# Changing a minibinder against a Bacillota cytosolic protein

The target is a cytosolic protein from Bacillota, or possibly one domain of it.

Target sequence: MSLRSTINKHFNNHSETRDKHSDPALQTHYFKTTKDKAMQQLEATFRNMKEAQIIAVSKEHGEISFNYKAGRKVFVIMTIIMVRPYRTAIDISATTESAIPFDLGYSHKLIPKLYDTIKKELDFIGTSAE

Starting binder, the first template: HKKSLYVYVNDYIIPKKKIKKAKKALRKYAKEIKAKVEIEVEPTGDPNEYEIEIKLEIEVDEDDDDDEDKDFRIIQFQKARIKRILKLVKDEDD

Predicted complex (target, then binder):
């Protein structure tokens, strides 16, 4: 399998958040919490979710990764970045594992659902880096 | 046996005053993981902001049980780590 073919498949099936995303639902979400508290709460939340299977937790990199399967299998990375005391960004990347070169917006729809879950556990303060 | 994986981070906006620190942090990271890095910056129309583009080349072991999911996951972790470094540099107080 060529490297070029592998790259094309992944680019069509991938969604990620960023501060200046054109879709507000995919803008980075900020929470009034510390990095350590966010990591602890997110690990507990997704370990107790039957659709999620934790792959790794790395405090060094501020990462929690898991497979999410409620239909199509999705590889999820959450990155926790404390930019100020009690101002913590959570970025999410989601990649649908599929032989089909596109996901019809599946990964785009998953990220807002994950943020809705996180908002139930952490104090959401906005999508602006401020 | 070794093979190369390529990680690209594009579309990241960084203040002009942070470019030098960002390059230094990214080159330090690349050295720590024994990777090659190319860093380019492009104007955005705002003289105080630039788009930073990163290409990271990582050697990984090629084994008999190669799994495309493993290679893909390595790439996504590296993208996340590069973006984290950039966000920390961007938001650091002088």
């Amino acid at each position: 399998m060529s490297l070029r073919s592998t790259i094309n498949k992944h680019f069509n099936n991938h969604s990620e958040t960023r501060d200046k995303h054109s879709d507000p639902a995919l803008q980075t979400h900020y929470f009034k919490t510390t990095k350590d508290k966010a990591m602890q709460q997110l690990e507990a939340t997704f370990r107790n979710m039957k659709e999620a299977q934790i792959i790794a937790v790395s405090k060094e990199h501020g990462e929690i990764s898991f497979n999410y399967k409620a239909g199509r299998k999705v590889f999820v990375i959450m990155t926790i970045i404390m930019v100020r005391p009690y101002r913590t960004a959570i970025d999410i990347s989601a990649t649908t594992e599929s032989a089909i070169p596109f996901d019809l917006g599946y990964s785009h729809k998953l990220i807002p659902k994950l943020y809705d879950t996180i908002k139930k556990e952490l104090d959401f303060i906005g999508t602006s880096a401020e | 046996h070794k093979k190369s994986l390529y990680v690209y981070v594009n579309d990241y906006i960084i203040p002009k005053k942070k470019i030098k620190k960002a390059k230094k942090a990214l080159r330090k990271y690349a050295k720590e993981i024994k990777a090659k890095v190319e860093i380019e910056v492009e104007p955005t129309g705002d003289p105080n902001e630039y788009e930073i583009e990163i290409k990271l080349e990582i050697e990984v072991d090629e084994d008999d049980d190669d799994d495309e999911d493993k290679d893909f996951r390595i790439i996504q972790f590296q993208k996340a780590r590069i973006k984290r470094i950039l966000k920390l540099v961007k938001d650091e107080d002088d």

Every structure and binding outcome described here is a computed prediction rather than a measurement.

## Step 1: Glu68→Lys

Glu68, in the binder's second helix, only grazes the target's Thr6 and Lys9. What does reversing its charge do?

Result: Predicted binding is about the same, and the template stays. The lysine finds no lasting partner, suggesting that this position contributes little.

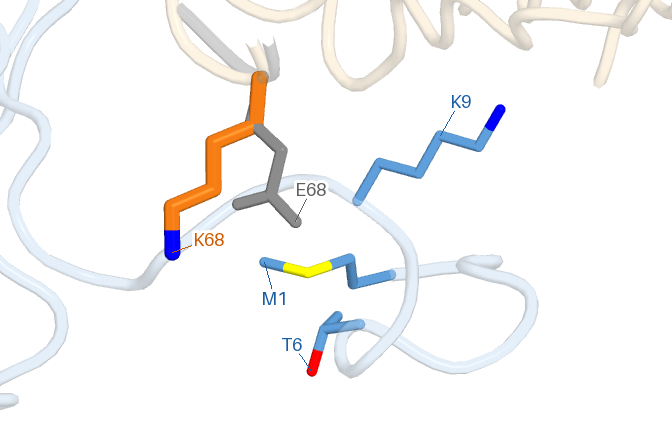
Glu68→Lys near target Met1, Thr6 and Lys9, with the old side chain gray, the new one orange and target residues blue. The close-ups each come from a single predicted structure, whose polar contacts are dashed; the discussion ignores those that don't recur across predictions.

## Step 2: Phe77→Met/Lys87→Leu

Along the same helix, Phe77 rests against target Glu63, Ser65, Phe75 and Ile77. Binder Lys87 forms a salt bridge with target Asp19, hydrogen-bonds to Tyr30 and lies against Ile81, Val83 and Ala89. Can methionine and leucine stand in?

Result: The variant is a poorer predicted binder and is dropped. Met77 retains target Glu63 and Ile77, while Leu87 touches only Ile81. Lost polar bonds, reduced packing or both could be responsible.

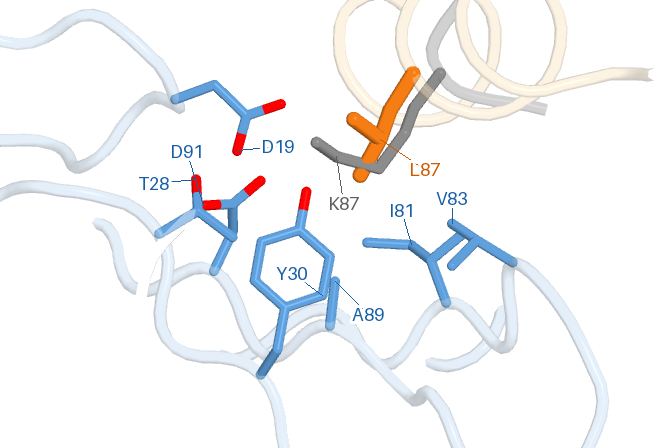
Lys87→Leu with target Asp19, Tyr30, Ile81, Val83 and Ala89.

## Step 3: Arg81→Tyr

Binder Arg81 sits against target His61 and Glu63, forming a salt bridge with the latter. How does an aromatic ring fare here?

Result: The calculation strongly disfavors it, so arginine stays. Tyrosine keeps target His61 but loses Glu63. The missing charge pair probably outweighs a new hydrogen bond from binder Arg84 to the backbone of target Ile80.

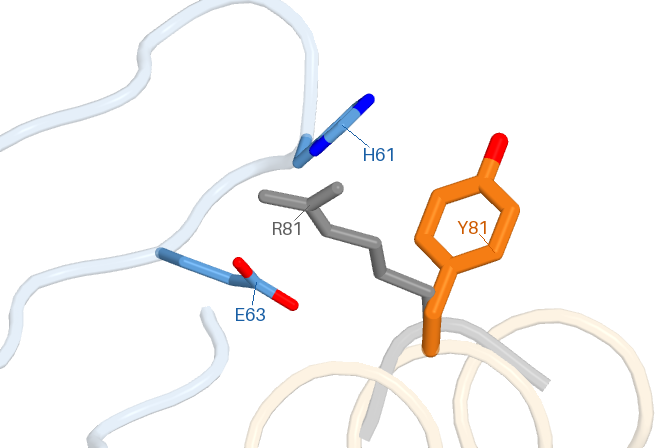
Arg81→Tyr beside target His61 and Glu63.

## Step 4: Arg73→Gln

Binder Arg73 pairs with target Glu97, hydrogen-bonds to Asn67 and leans on Phe75, close to the target's positive Lys73. What happens with neutral glutamine?

Result: The calculation has no clear preference, and the template is kept. Only the contact with target Phe75 survives. Relief from charge repulsion may offset the lost bonds.

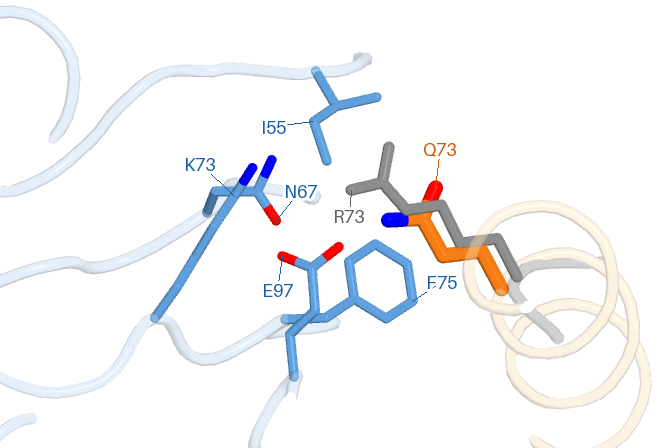
Arg73→Gln among target Asn67, Lys73, Phe75 and Glu97.

## Step 5: Asp69→Ser/Arg84→Leu

Binder Asp69 lies near another negative residue, target Glu97. Binder Arg84, though close to the target's positive Lys35, hydrogen-bonds to the His61 backbone and presses against His61, Thr79 and Ile81. What comes of removing both charges?

Result: This is a much poorer predicted binder, and neither change is kept. Ser69 just brushes target Glu97. Leu84 preserves the packing partners, but its side chain cannot donate the hydrogen bond, a plausible source of the loss.

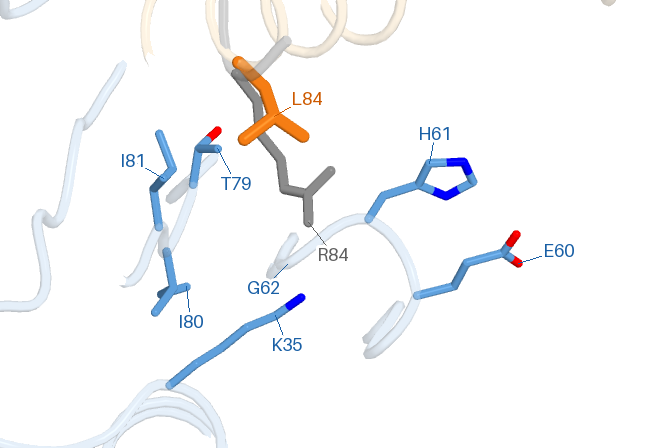
Arg84→Leu with target Lys35, His61, Thr79 and Ile81.

## Step 6: Arg84→Asp/Lys87→Val

These two long, positive binder residues both touch target Ile81 while reaching polar partners, including the His61 backbone and Asp19. How do a short acid and a small hydrophobic residue compare?

Result: The pair is heavily disfavored by the calculation and discarded. Asp84 hydrogen-bonds to target Thr79, but loses His61 and brings negative charge near Glu63. Val87 makes only glancing contacts. Shorter reach and altered charge probably both matter.

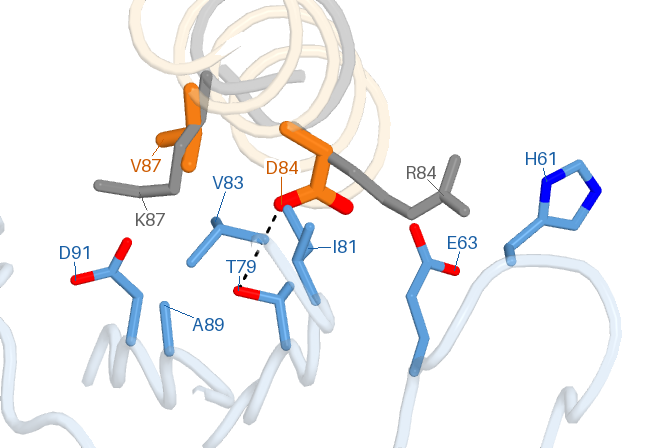
Arg84→Asp/Lys87→Val with target His61, Glu63, Thr79, Ile81 and Val83.

## Step 7: Phe72→Tyr/Arg84→Leu

Binder Phe72 nestles against target His10, Phe75 and Thr95, and binder Arg84 bonds to the target's His61 backbone. What if the ring gains a hydroxyl while the arginine becomes leucine?

Result: A far poorer predicted binder emerges, leaving the template in place. Tyr72 keeps only target Thr95, and Leu84 loses His61, although binder Arg81 gains a hydrogen bond to that histidine. The resemblance to step 5 points toward Leu84 without isolating it.

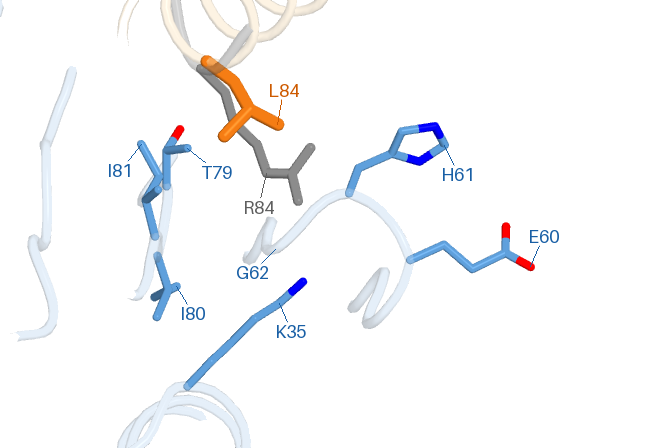
Arg84→Leu near target Lys35, His61, Thr79 and Ile81.

## Step 8: Phe72→Met

Here the only change is to the binder ring that touches target His10, Phe75 and Thr95. How does a flexible, nonpolar chain do in its place?

Result: The variant is a better predicted binder and becomes the template. Met72 keeps target Phe75 and Thr95 but gives up His10, and binder Asp69 now rests against target Glu97. Methionine may adapt more easily to this surface, though the contacts alone do not explain the gain.

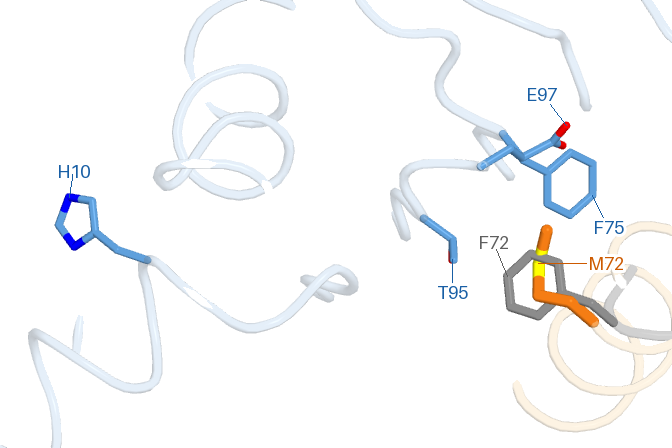
Phe72→Met with target His10, Phe75, Thr95 and Glu97.

## Step 9: Gln76→Ala/Arg84→Lys

In the new template, Gln76 only skims target His14, Phe75, Ile77 and Thr95, while Arg84 still engages target His61, Thr79 and Ile81. What follows from trimming one and swapping the other for lysine?

Result: The pair is neither favored nor disfavored by the calculation, and is not adopted. Binder Met72 loses target Phe75, and Ala76 touches as lightly as glutamine did. Lys84 keeps the hydrogen bond to the target's His61 backbone, suggesting that this position needs a long, positive donor.

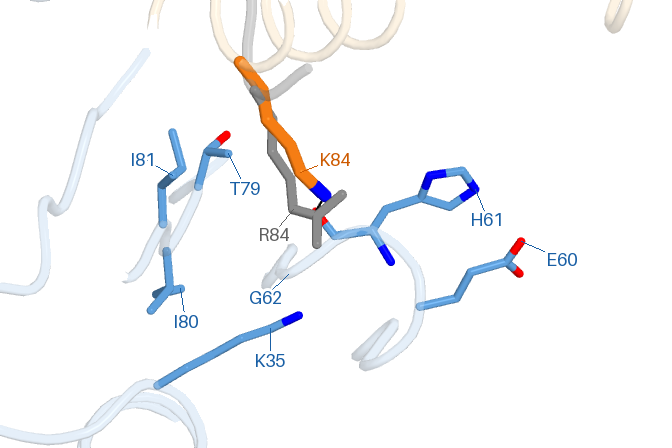
Arg84→Lys beside target Lys35, His61, Thr79 and Ile81.

## Step 10: Arg81→Gln/Asp91→Met

Binder Arg81 pairs with target Glu63, and binder Asp91, near the helix's end, touches target Val83. Can neutral residues fill both places?

Result: The calculation strongly disfavors this variant, so the template stands. Gln81 hydrogen-bonds to target Glu63 and the His61 backbone, and Met91 adds target Ala129. Binder Lys87 trades target Ala89 for a salt bridge with target Asp91, while binder Glu49 and Lys83 lose their bonds to target Lys20 and Thr17, respectively. Neutral hydrogen bonds may be a poor substitute for the charge pair at 81.

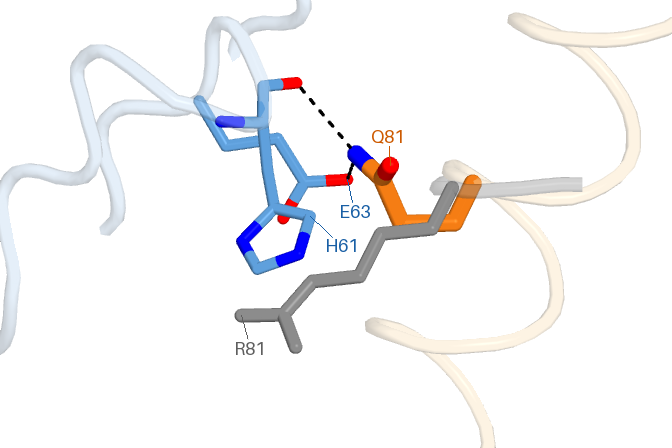
Arg81→Gln facing target His61 and Glu63.

## Step 11: Arg81→His/Asp91→Gln

The same binder residues change again, Arg81 beside target His61 and Glu63, and Asp91 beside target Val83. What about histidine and glutamine?

Result: This design is a much poorer predicted binder and is set aside. It cannot be placed reliably on the target, so contacts offer no explanation. Histidine is shorter than arginine and mostly uncharged, which would fit a need for the salt bridge.

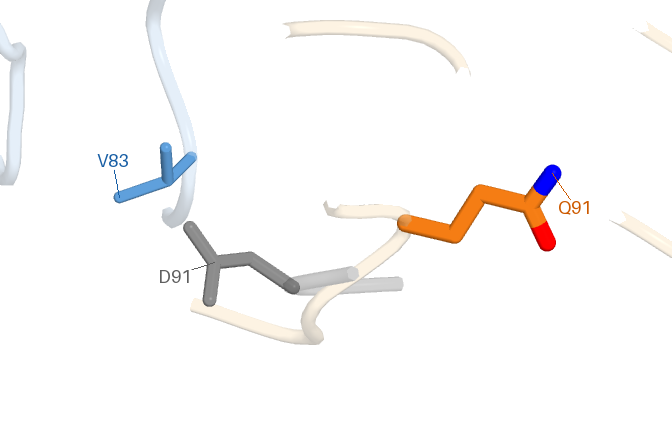
Asp91→Gln near target Val83, with the variant superimposed on the template's pose.

## Step 12: Met72→Gln/Arg73→Leu

Binder Met72 lies against target Phe75 and Thr95. Its neighbor Arg73 shares Phe75 and pairs with target Glu97. What if the first turns polar and the second nonpolar?

Result: The swap is sharply disfavored by the calculation and goes no further. Gln72 loses target Phe75, Leu73 loses the salt bridge, and binder Gln76 settles against target His14. Since losing that bridge is tolerated in step 4, suspicion falls on Gln72, though leucine may also contribute.

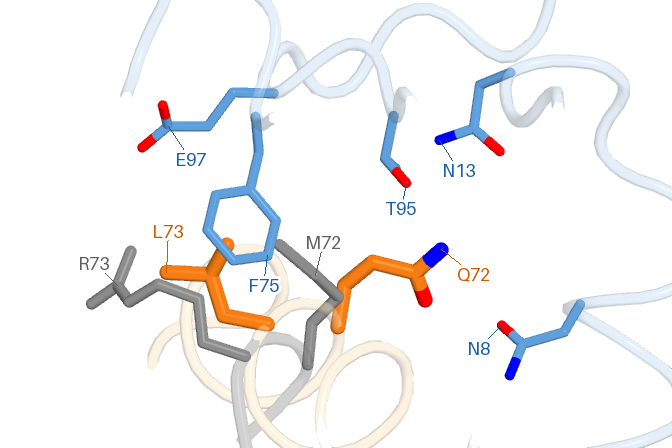
Met72→Gln/Arg73→Leu with target Phe75, Thr95 and Glu97.

## Step 13: Asp69→Thr/Lys90→Met

Binder Asp69 touches the similarly charged target Glu97, whereas binder Lys90 forms a salt bridge with target Asp19. How does neutralizing both play out?

Result: Predicted binding hardly moves, and the template remains. Thr69 keeps its contact without the repulsion, Met90 has no stable partner, and binder Gln76 meets target His14. The effects may cancel, or each may be small.

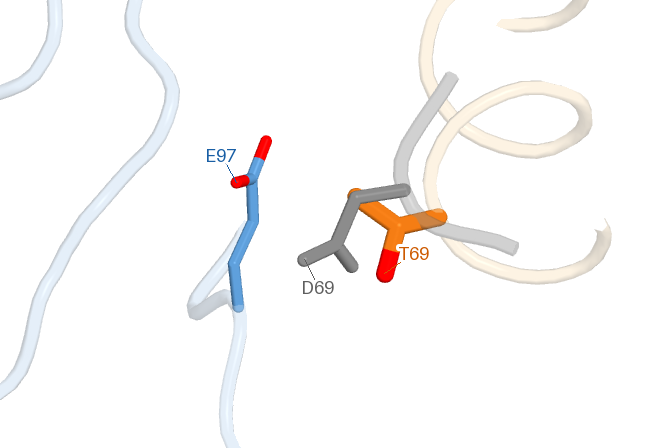
Asp69→Thr next to target Glu97.

## Step 14: Arg81→Tyr

With Met72 in the template, binder Arg81 still contacts target His61 and Glu63. Does tyrosine behave differently in this background?

Result: It again gives a far poorer predicted binder and is rejected. Tyr81 touches only target His61, and binder Phe77 also loses target Glu63. The repeat strengthens the case for a positive charge facing that glutamate.

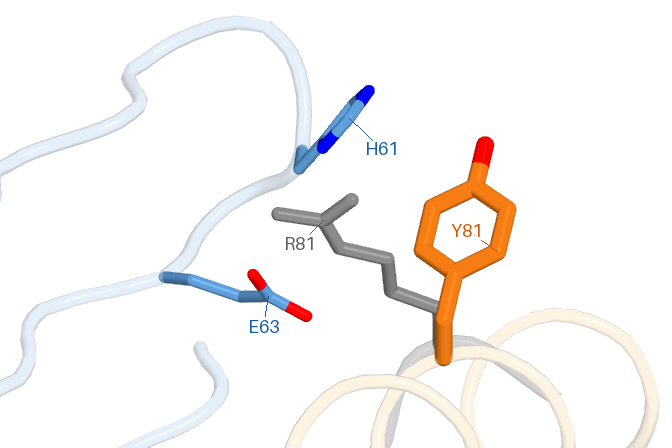
Arg81→Tyr with target His61 and Glu63.

## Step 15: Lys90→Arg

Binder Lys90 pairs with target Asp19. Does it matter which positive side chain does the job?

Result: The two are about equal as predicted binders, so lysine stays. Arg90 preserves the salt bridge. Binder Gln76 gains packing with target His14 and binder Lys87 pairs with target Asp91, with no evident benefit.

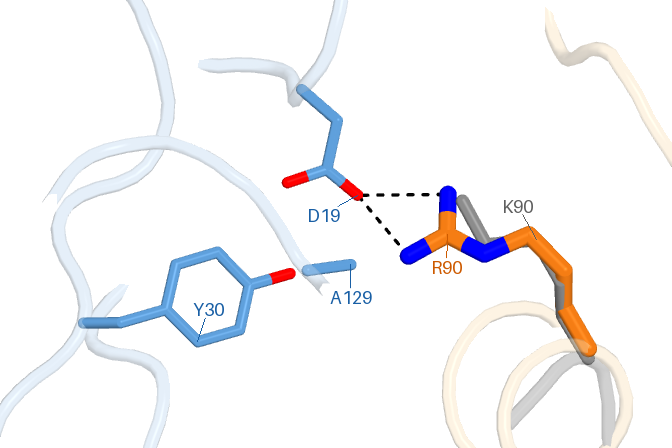
Lys90→Arg near target Asp19, Tyr30 and Ala129.

## Step 16: Phe77→Arg/Asp93→Arg

Binder Phe77 covers a mixed patch of the target: polar Glu63 and Ser65, nonpolar Phe75 and Ile77. Asp93, in the binder's tail, has no persistent contact. What does arginine do at both sites?

Result: The calculation rates the variant level with the template, which is retained. Arg77 exchanges the nonpolar contacts for a salt bridge to target Glu63 and a hydrogen bond to Ser65, perhaps an even trade. Arg93 meets the target's Arg84 despite their like charges. Binder Glu49 loses its bridge to target Lys20, binder Arg81 its packing against Glu63, and binder Lys83 its bond to Thr17.

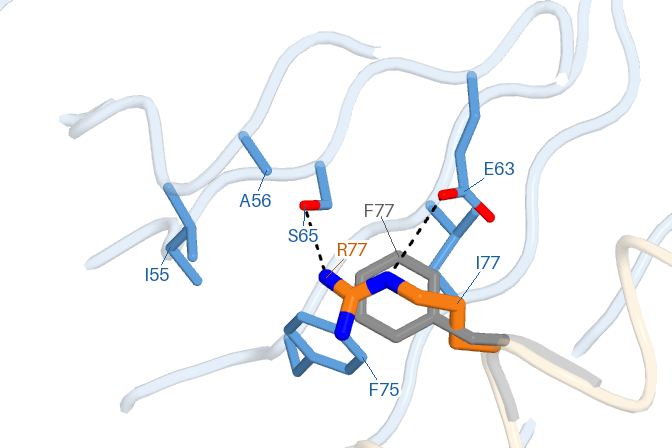
Phe77→Arg over target Glu63, Ser65, Phe75 and Ile77.

## Step 17: Phe77→Leu/Asp91→Tyr

Binder Phe77 spans that same mixed patch, while binder Asp91 touches only target Val83. What comes of removing a ring at one site and adding one at the other?

Result: The combination is favored by the calculation and becomes the template. Leu77 keeps target Glu63, Phe75 and Ile77. Tyr91 lies against target Val83 and Ala129, hydrogen-bonds to Asp19 and makes a backbone hydrogen bond with the target's Arg84. Binder Gln76 gains packing with target His14 and binder Lys87 pairs with target Asp91, while binder Glu49 and Lys90 lose their salt bridges. Tyrosine's mix of packing and hydrogen bonding is a plausible reason, but neither change is tested alone.

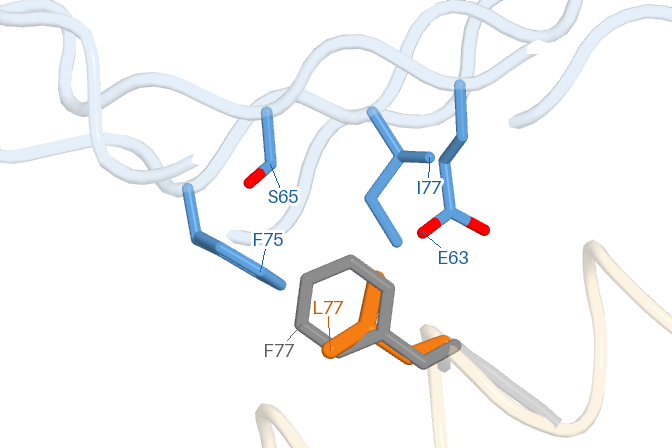
Phe77→Leu against target Glu63, Ser65, Phe75 and Ile77.

## The resulting design

The best design carries Phe72→Met/Phe77→Leu/Asp91→Tyr. It is a better predicted binder than the start, and its interface is modelled with confidence.

Final sequence: HKKSLYVYVNDYIIPKKKIKKAKKALRKYAKEIKAKVEIEVEPTGDPNEYEIEIKLEIEVDEDDDDDEDKDMRIIQLQKARIKRILKLVKYEDD

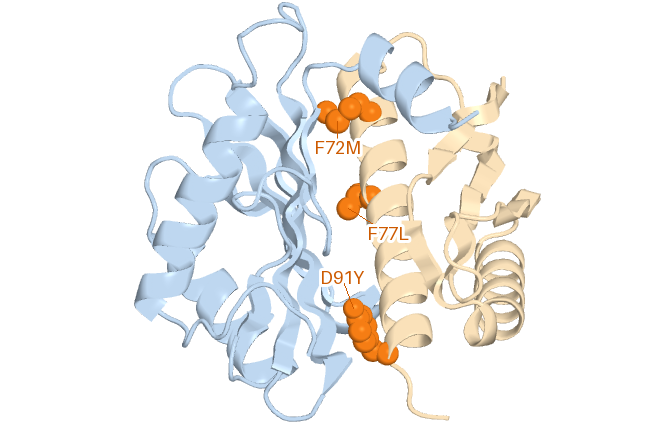
The whole final complex, with the target pale blue, the binder pale orange and side chains that differ from the start as orange spheres.

## What this target wants from a binder

The predictions favor a helix lying across the target's strands, with long, positive side chains at its center. The clearest case is binder Arg81, opposite target Glu63. Paired changes suggest that binder position 84 needs arginine or lysine to reach the target's His61 backbone, and that 87 suits lysine, which combines packing with bonds to target Asp19 and Tyr30. Binder Lys79 and Lys83 pair with target Glu16, and binder Leu88 covers target Ile81, but these remain untested.

On either side, the calculation favors methionine at binder position 72, against target Phe75 and Thr95, and leucine at 77 together with tyrosine at 91. Binder positions 68, 69, 76, 90 and 93 look more forgiving, and 73 accepts glutamine.

The predictions argue against removing the positive charge at binder position 81. With less certainty, they also argue against nonpolar or acidic residues at 84, short hydrophobic ones at 87, and glutamine at 72 alongside leucine at 73.